Q: The target is bacterial 50S ribosomal protein L7ae: MKRRRDPQEYGLPARTIIEQIDPHTVALLIDRKSRIIMADGKKVLEKVKKIKHVRPAMVVALKTSAPVCSKTKKFLEAEGIQLISI

The starting nanobody, numbered sequentially along its chain, is: QWQLVESGGGLVQAGGSLRLSCTASGFTVSTVDMGWYRQTAGNEREWVAFILADGYIFYADSVKGRFTISRDNAKNTVYLQMNSLKPEDTAVYYCAAIRRSGGVLTRDSEYYWGQGTPVTVSS

Predicted complex (target, then binder):
């Protein structure tokens, strides 16, 4: 069973779903059918920056069931954000 | 102000057991994420077992089923029970606690660290 973290620890909205993967890694969980496009990728990056502001050494992944636009995938990977399938 | 003191390390034969203790001062162990790391010569510290403030526990795959982390709030102490020890478990073991947020930190500087307690597992 995977551990959920309170998004308020990072100054993120209460609806944000954060899953602890290991002591040094968390994932932002987005479970939806619609494609993740560049605008969504930029919002993900903003949330990652908030998490890293509180925990600078935390690795943050995007865990999603959605298809990810190839341009958006490259953008996120370039920012060090690993993509994980649900 | 925050201090972590490890104890319980030593020399043990393969298949044996040791219990490491980490006693904290300056904070309450149930209010922060804490864990055990180990380090061999020439390598970075690697996490072994971790207990989150809310009590959720992680183990590294290499120790699952053999090591148990626990917390005794009355003694302000975190333990690592190490069973079925192997020579590969030989390392210096460090207790760690997450520092409070606020600032740019690296992984090593995000944590308060104890002095380390050496564990040697002989064949």
């Amino acid at each position: 069973m995977k551990r959920r973290r309170d998004p308020q620890e990072y100054g993120l909205p209460a609806r944000t779903i954060i899953e602890q993967i290991d002591p040094h890694t968390v994932a932002l969980l987005i479970d939806r059918k619609s494609r993740i496009i560049m605008a969504d990728g930029k919002k993900v990056l903003e949330k990652v920056k908030k998490i890293k502001h509180v925990r600078p050494a935390m690795v943050v992944a995007l865990k999603t069931s959605a298809p990810v636009c190839s341009k958006t995938k490259k953008f996120l990977e370039a920012e060090g954000i690993q993509l994980i399938s649900i | 102000q925050w201090q972590l003191v490890e104890s319980g390390g030593g020399l043990v034969q393969a298949g044996g057991s040791l219990r490491l203790s980490c006693t904290a001062s300056g904070f309450t162990v149930s209010t922060v994420d804490m864990g055990w790391y180990r380090q061999t010569a020439g390598n970075e510290r690697e996490w072994v077992a971790f207990i989150l403030a809310d009590g959720y526990i992680f183990y590294a795959d290499s120790v699952k089923g053999r090591f148990t982390i626990s917390r005794d709030n009355a003694k302000n102490t975190v333990y690592l029970q190490m069973n079925s020890l192997k020579p590969e478990d030989t390392a210096v073991y460090y207790c760690a606690a997450i520092r409070r947020s606020g600032g740019v930190l690296t992984r090593d500087s995000e944590y308060y660290w104890g002095q380390g307690t050496p564990v040697t597992v002989s064949s």

A: Every structure and binding outcome here is computed rather than measured.

Q: In the binder, Tyr56 of CDR2 rests against target Met1 and Arg3, while Leu105 of CDR3 grazes target Pro56. Does Tyr56Asp with Leu105Val hurt or help binding?

A: It hurts predicted binding, so the starting design remains the template. No reliable pose emerges, but a short aspartate plausibly cannot cover the surface that the tyrosine ring does.

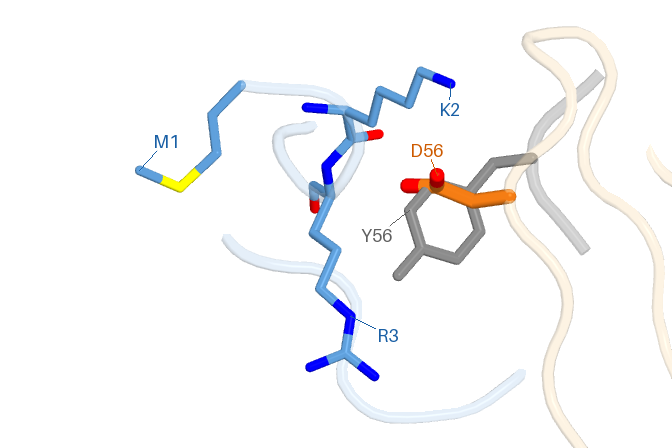
Tyr56Asp beside target Met1, Lys2 and Arg3, with the old side chain gray, the new one orange and target residues blue. Dashes in these pictures mark polar contacts in a single prediction; the discussion ignores those that don't recur across predictions.

Q: Binder Asp54 forms a salt bridge with target Arg3, and binder Phe58 lies along target Gln20 to Pro23. Would Asp54Ser with Phe58Ile be a gain or a loss?

A: A large predicted loss. The binder cannot be placed with confidence. Branched isoleucine may fit that stretch less well than a flat ring, though the two mutations' effects cannot be separated.

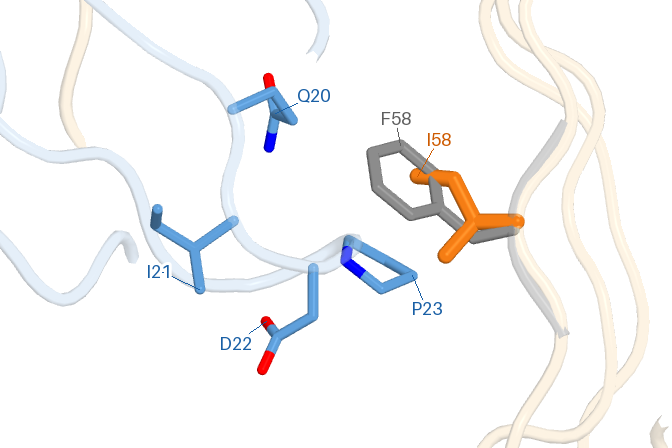
Phe58Ile overlaid on the template's pose, with target Gln20 to Pro23.

Q: Is Phe58Val with Asp108Glu bad news for binding? It changes the same ring, plus a CDR3 residue with no steady target contact.

A: Yes, predicted binding suffers, and the pose is uncertain. Valine is hydrophobic but probably too small to span the target's strand and the adjoining proline.

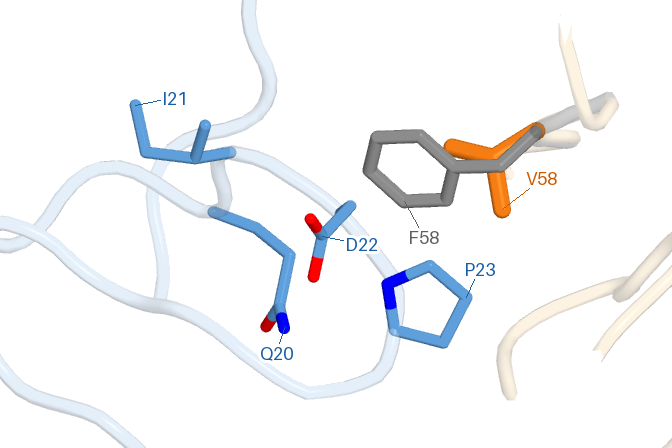
Phe58Val overlaid on the template's pose, with target Gln20 to Pro23.

Q: Asp54Gly with Phe58Leu changes the binder's salt bridge to target Arg3 and that ring again. True or false: this variant binds less tightly than the template.

A: True, far less tightly in the prediction, with no dependable pose. Leucine keeps much of the hydrophobic bulk, hinting that shape matters too, although glycine could also loosen the loop.

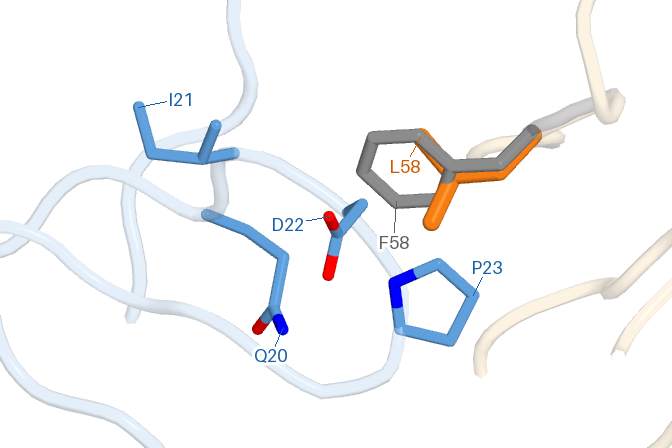
Phe58Leu overlaid on the template's pose, with target Gln20 to Pro23.

Q: Tyr56Ala with Phe58Leu replaces the binder rings lying on the target's N-terminus and strand. My claim is that variant and template bind about equally. True or false?

A: False; the variant is predicted to bind far worse. Its contacts are unresolved, but removing two neighbouring aromatics likely strips much of CDR2's packing surface.

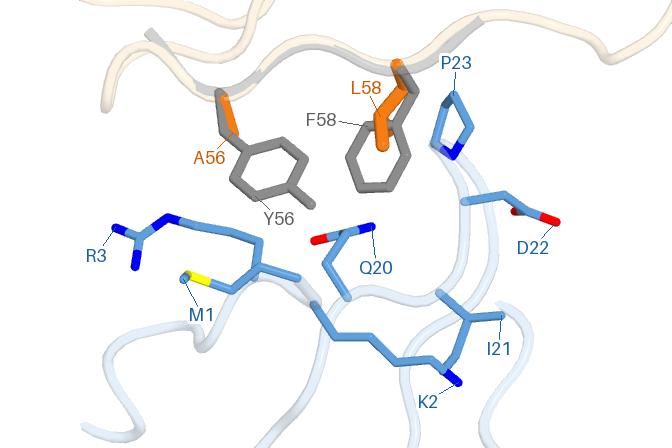
Tyr56Ala and Phe58Leu overlaid on the template's pose, with target Met1 to Arg3 and Gln20 to Pro23.

Q: Binder Tyr111 leans on target His24, just beyond the stretch under binder Phe58. Does Phe58Ser with Tyr111Leu weaken or strengthen the grip?

A: It greatly weakens the modelled grip, leaving no convincing pose. Small, polar serine seems a poor substitute for a broad ring, though the leucine may contribute.

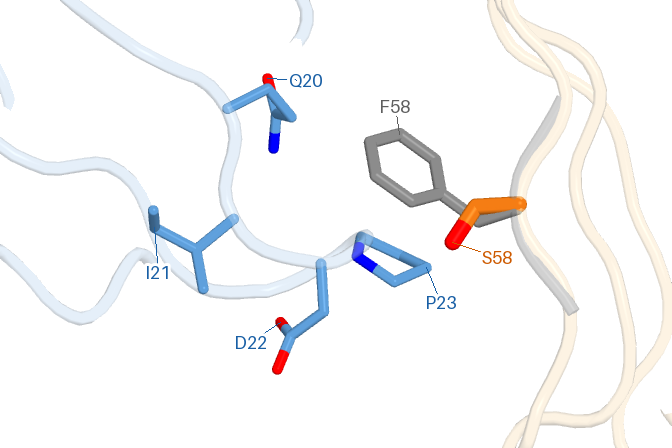
Phe58Ser overlaid on the template's pose, with target Gln20 to Pro23.

Q: Binder Phe50 sits against target Pro23, and binder Asp54 pairs with target Arg3. Does Phe50Leu with Asp54Ser hurt or help?

A: It hurts predicted binding badly, and the new contacts cannot be read. Aromatic faces stack well on proline, so losing that fit is a plausible cause, though not an isolated one.

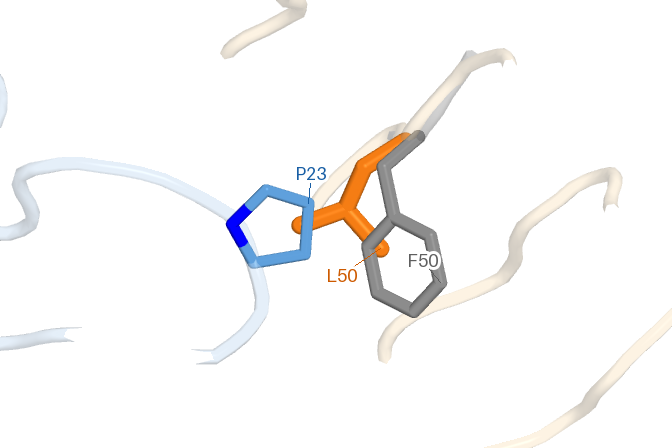
Phe50Leu overlaid on the template's pose, with target Pro23.

Q: Binder Ser101 just brushes target Val54, while binder Tyr56 covers target Met1 and Arg3. Would Tyr56Asp with Ser101Val be a gain or a loss?

A: A computed loss, without a settled pose. Tyr56Asp now fares worse with two different partners, suggesting that a negative charge near target Arg3 does not replace the ring's packing.

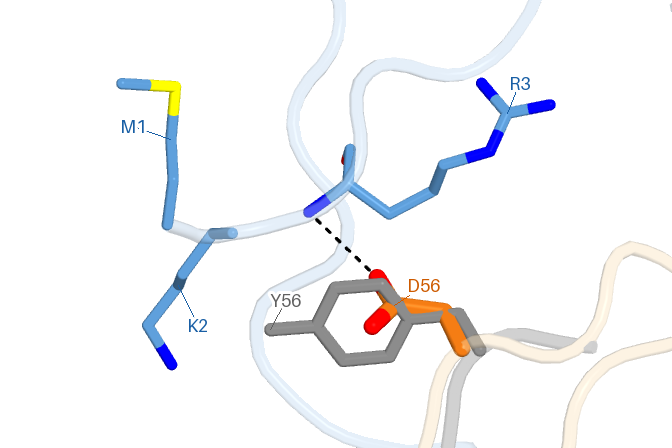
Tyr56Asp beside target Met1, Lys2 and Arg3.

Q: Binder Gly103 has no lasting target contact, unlike binder Phe58 on the strand. Is Phe58Ser with Gly103Lys bad news?

A: Yes, expected binding drops sharply. No trustworthy pose results. The missing ring is again the likelier cause, although replacing glycine could alter how CDR3 bends.

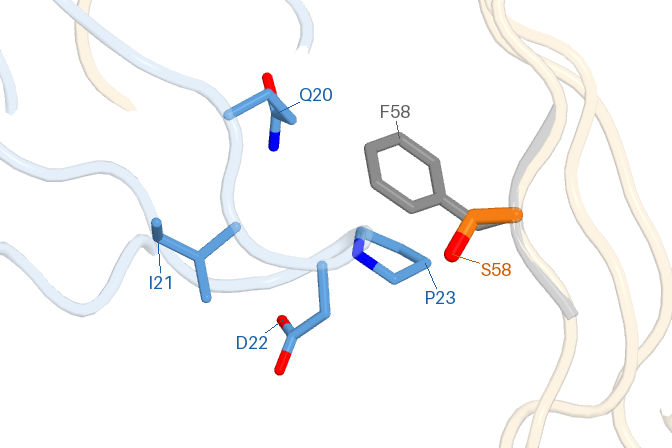
Phe58Ser overlaid on the template's pose, with target Gln20 to Pro23.

Q: Phe50Arg with Phe58Gln changes two binder rings that both meet target Pro23. True or false: the variant binds less tightly than the template.

A: True, predicted binding is far weaker. The binder's placement is unclear, but flexible polar side chains probably make a poor seat for a nonpolar proline ring.

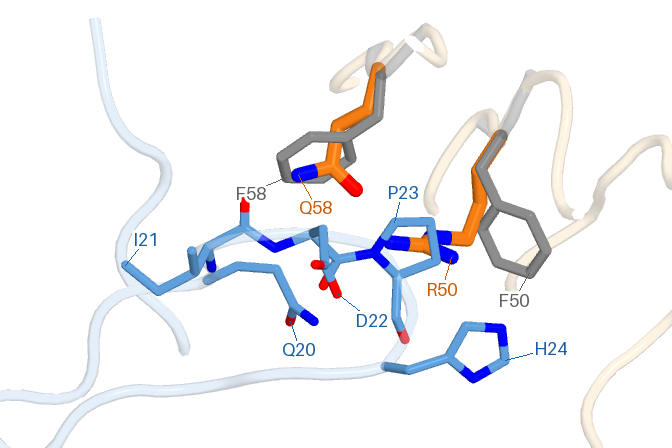
Phe50Arg and Phe58Gln overlaid on the template's pose, with target Gln20 to His24.

Q: Binder Leu52 skims target Arg3, Arg5 and Gln20, and binder Arg107 rests on target Ala57. Is it true that Leu52Asp with Arg107Tyr binds about as well as the template?

A: No, it is predicted to bind worse. The nearby target arginines might seem to invite an aspartate, but without a reliable pose the result stays unexplained.

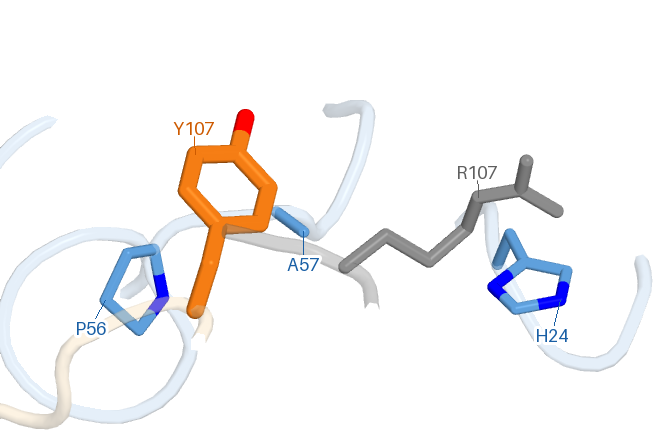
Arg107Tyr overlaid on the template's pose, with target His24, Pro56 and Ala57.

Q: Asp54Ser with Tyr111Glu changes the binder's salt bridge to target Arg3 and a ring against target His24. Does that weaken or strengthen the grip?

A: It strengthens the predicted grip, and this variant becomes the template. The pose shifts: binder Ser54 hydrogen-bonds to the backbone of target Lys2, while binder Glu111 has no steady contact. A small hydroxyl may suit the target's N-terminal backbone. The earlier losses involving Asp54Ser therefore probably owe more to the accompanying mutations at binder Phe58 and Phe50.

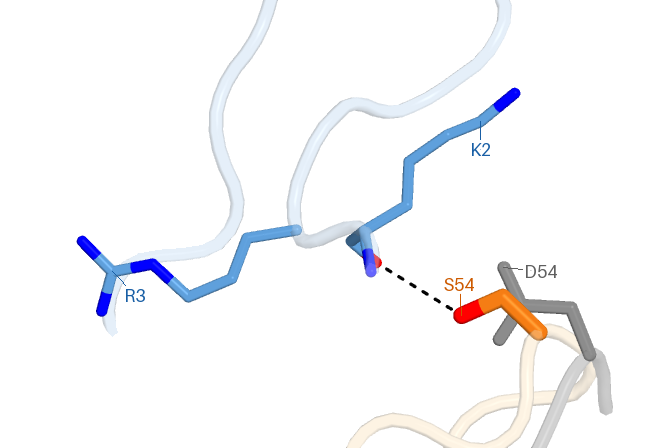
Asp54Ser beside target Lys2 and Arg3.

Q: In this template, Asp33 of the binder's CDR1 forms a salt bridge with target Arg5, and binder Asp108 grazes target His53, Val54 and Pro56. Does Asp33Glu with Asp108Met hurt or help?

A: It hurts predicted binding. Binder Glu33 keeps the bridge to target Arg5 and adds one to target Arg55, as does binder Glu111. Binder Met108 only brushes target His53 and Val54. These contacts do not explain the loss, and they show that extra salt bridges need not improve a design.

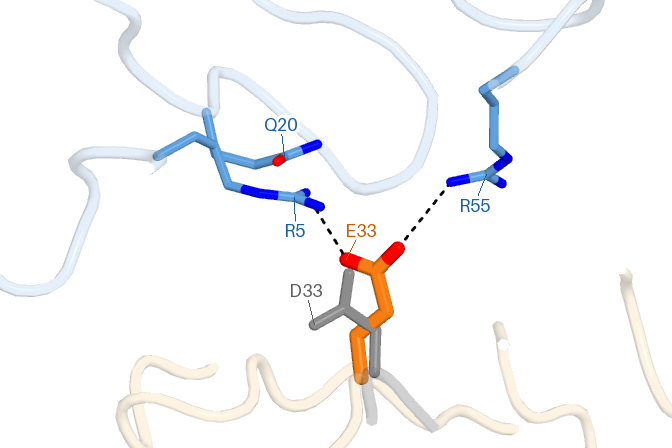
Asp33Glu among target Arg5, Gln20 and Arg55.

Q: Binder Ser54 bonds to the backbone of target Lys2, and binder Val104 has no stable contact. Would Ser54Asp with Val104Glu be a gain or a loss?

A: A predicted loss. Binder Asp54 regains its salt bridge to target Arg3 in place of the backbone bond, and binder Glu104 finds no steady partner. Serine can donate a hydrogen bond where a charged aspartate side chain cannot, which may matter here, though the glutamate could act indirectly.

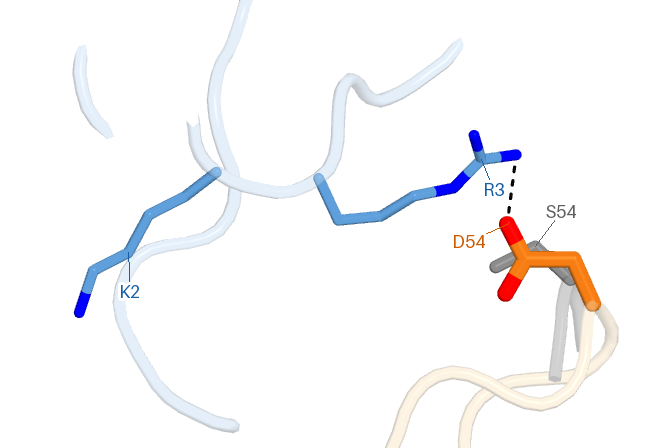
Ser54Asp beside target Lys2 and Arg3.

Q: Binder Tyr56 now lies against target Lys2 and Arg3, while binder Arg107 lightly meets target His53 and Val54. Is Tyr56Val with Arg107Gly bad news?

A: Yes, computed binding falls steeply, and no clear pose remains. Valine probably cannot cover those long target side chains as tyrosine does, and glycine may also make CDR3 floppier.

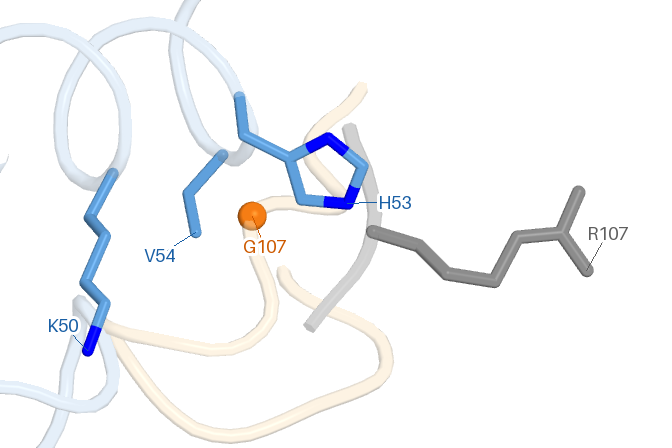
Arg107Gly overlaid on the template's pose, with target Lys50, His53 and Val54.

Q: Binder Ile98 presses against target Arg55, and binder Thr106 hardly reaches target His53. True or false: Ile98Tyr with Thr106Asn binds less tightly than the template.

A: False; it is predicted to bind more tightly, and both mutations join the template. Binder Tyr98 still lies against target Arg55, while binder Asn106 has no persistent contact. An aromatic face may suit arginine's flat, charged end better than isoleucine does, though neither mutation appears alone.

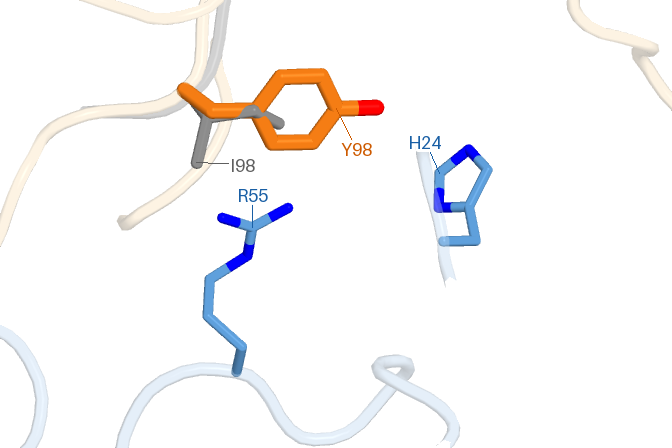
Ile98Tyr beside target His24 and Arg55.

Q: Tyr98Arg with Ser101Phe replaces that ring on target Arg55 and a binder serine grazing target Glu9 and Val54. I claim binding stays about equal. True or false?

A: False; modelled binding is far worse. Binder Arg98 hydrogen-bonds to target His24 and the backbone of target Pro23, binder Trp47 gains packing against target His24, and binder Phe101 skims target Gln8 and Glu9. However, the new arginine sits against target Arg55, and repulsion between the positive charges likely outweighs the added contacts.

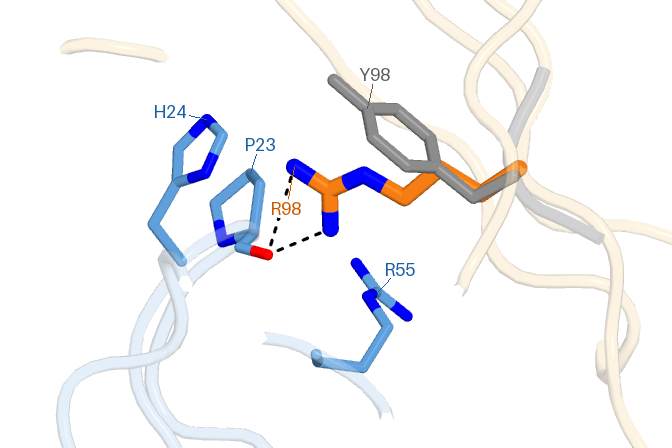
Tyr98Arg among target Pro23, His24 and Arg55.

Q: Binder Phe58 now touches target Arg3 as well as Gln20 to Pro23, and binder Arg100 rests on target Glu9. Does Phe58Gln with Arg100Leu weaken or strengthen the grip?

A: It weakens the predicted grip severely, with no credible pose. That fits every other variant lacking this ring, though losing a positive side chain beside target Glu9 may add to the cost.

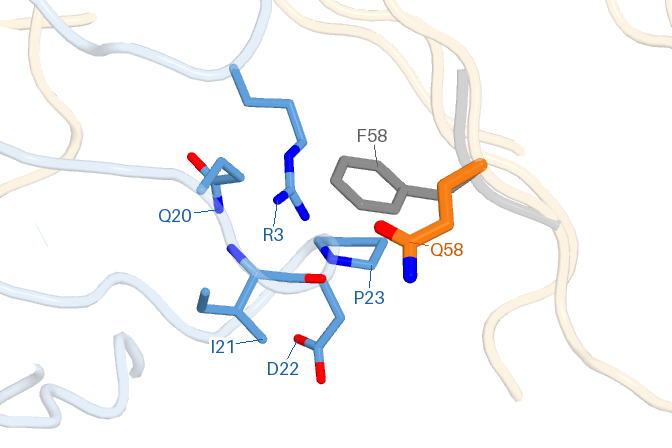
Phe58Gln overlaid on the template's pose, with target Arg3 and Gln20 to Pro23.

Q: Which design ranks best overall?

A: The one carrying Asp54Ser, Ile98Tyr, Thr106Asn and Tyr111Glu. It is predicted to bind far better than the start, with moderate confidence in its modelled interface.

Its sequence is: QWQLVESGGGLVQAGGSLRLSCTASGFTVSTVDMGWYRQTAGNEREWVAFILASGYIFYADSVKGRFTISRDNAKNTVYLQMNSLKPEDTAVYYCAAYRRSGGVLNRDSEEYWGQGTPVTVSS

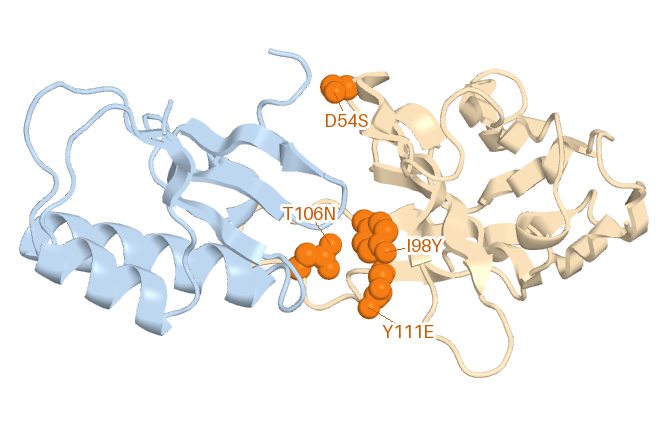
The whole final complex, with the target pale blue, the binder pale orange and side chains that differ from the start as orange spheres.

Q: What does this target want from a binder?

A: The predictions favor an aromatic surface around target Gln20 to His24. Binder Phe58 lies along the strand, binder Phe50 and Trp47 meet target Pro23, and binder Tyr37 hydrogen-bonds to target His24.

At target Lys2 and Arg3, they favor binder Tyr56 for packing and a small hydrogen-bonding serine at binder position 54. Target Arg55 appears best matched by a tyrosine at binder position 98. Binder Asp33 pairs with target Arg5, while binder Leu52 and Arg100 rest on target Gln20 and Glu9, respectively.

Because the mutations come in pairs, each single-position preference is an inference. Still, the predictions argue against trading the binder's rings at 50, 56 and 58 for aliphatic or polar side chains, placing a positive charge beside target Arg55, or adding acidic residues merely because the target surface is rich in arginine.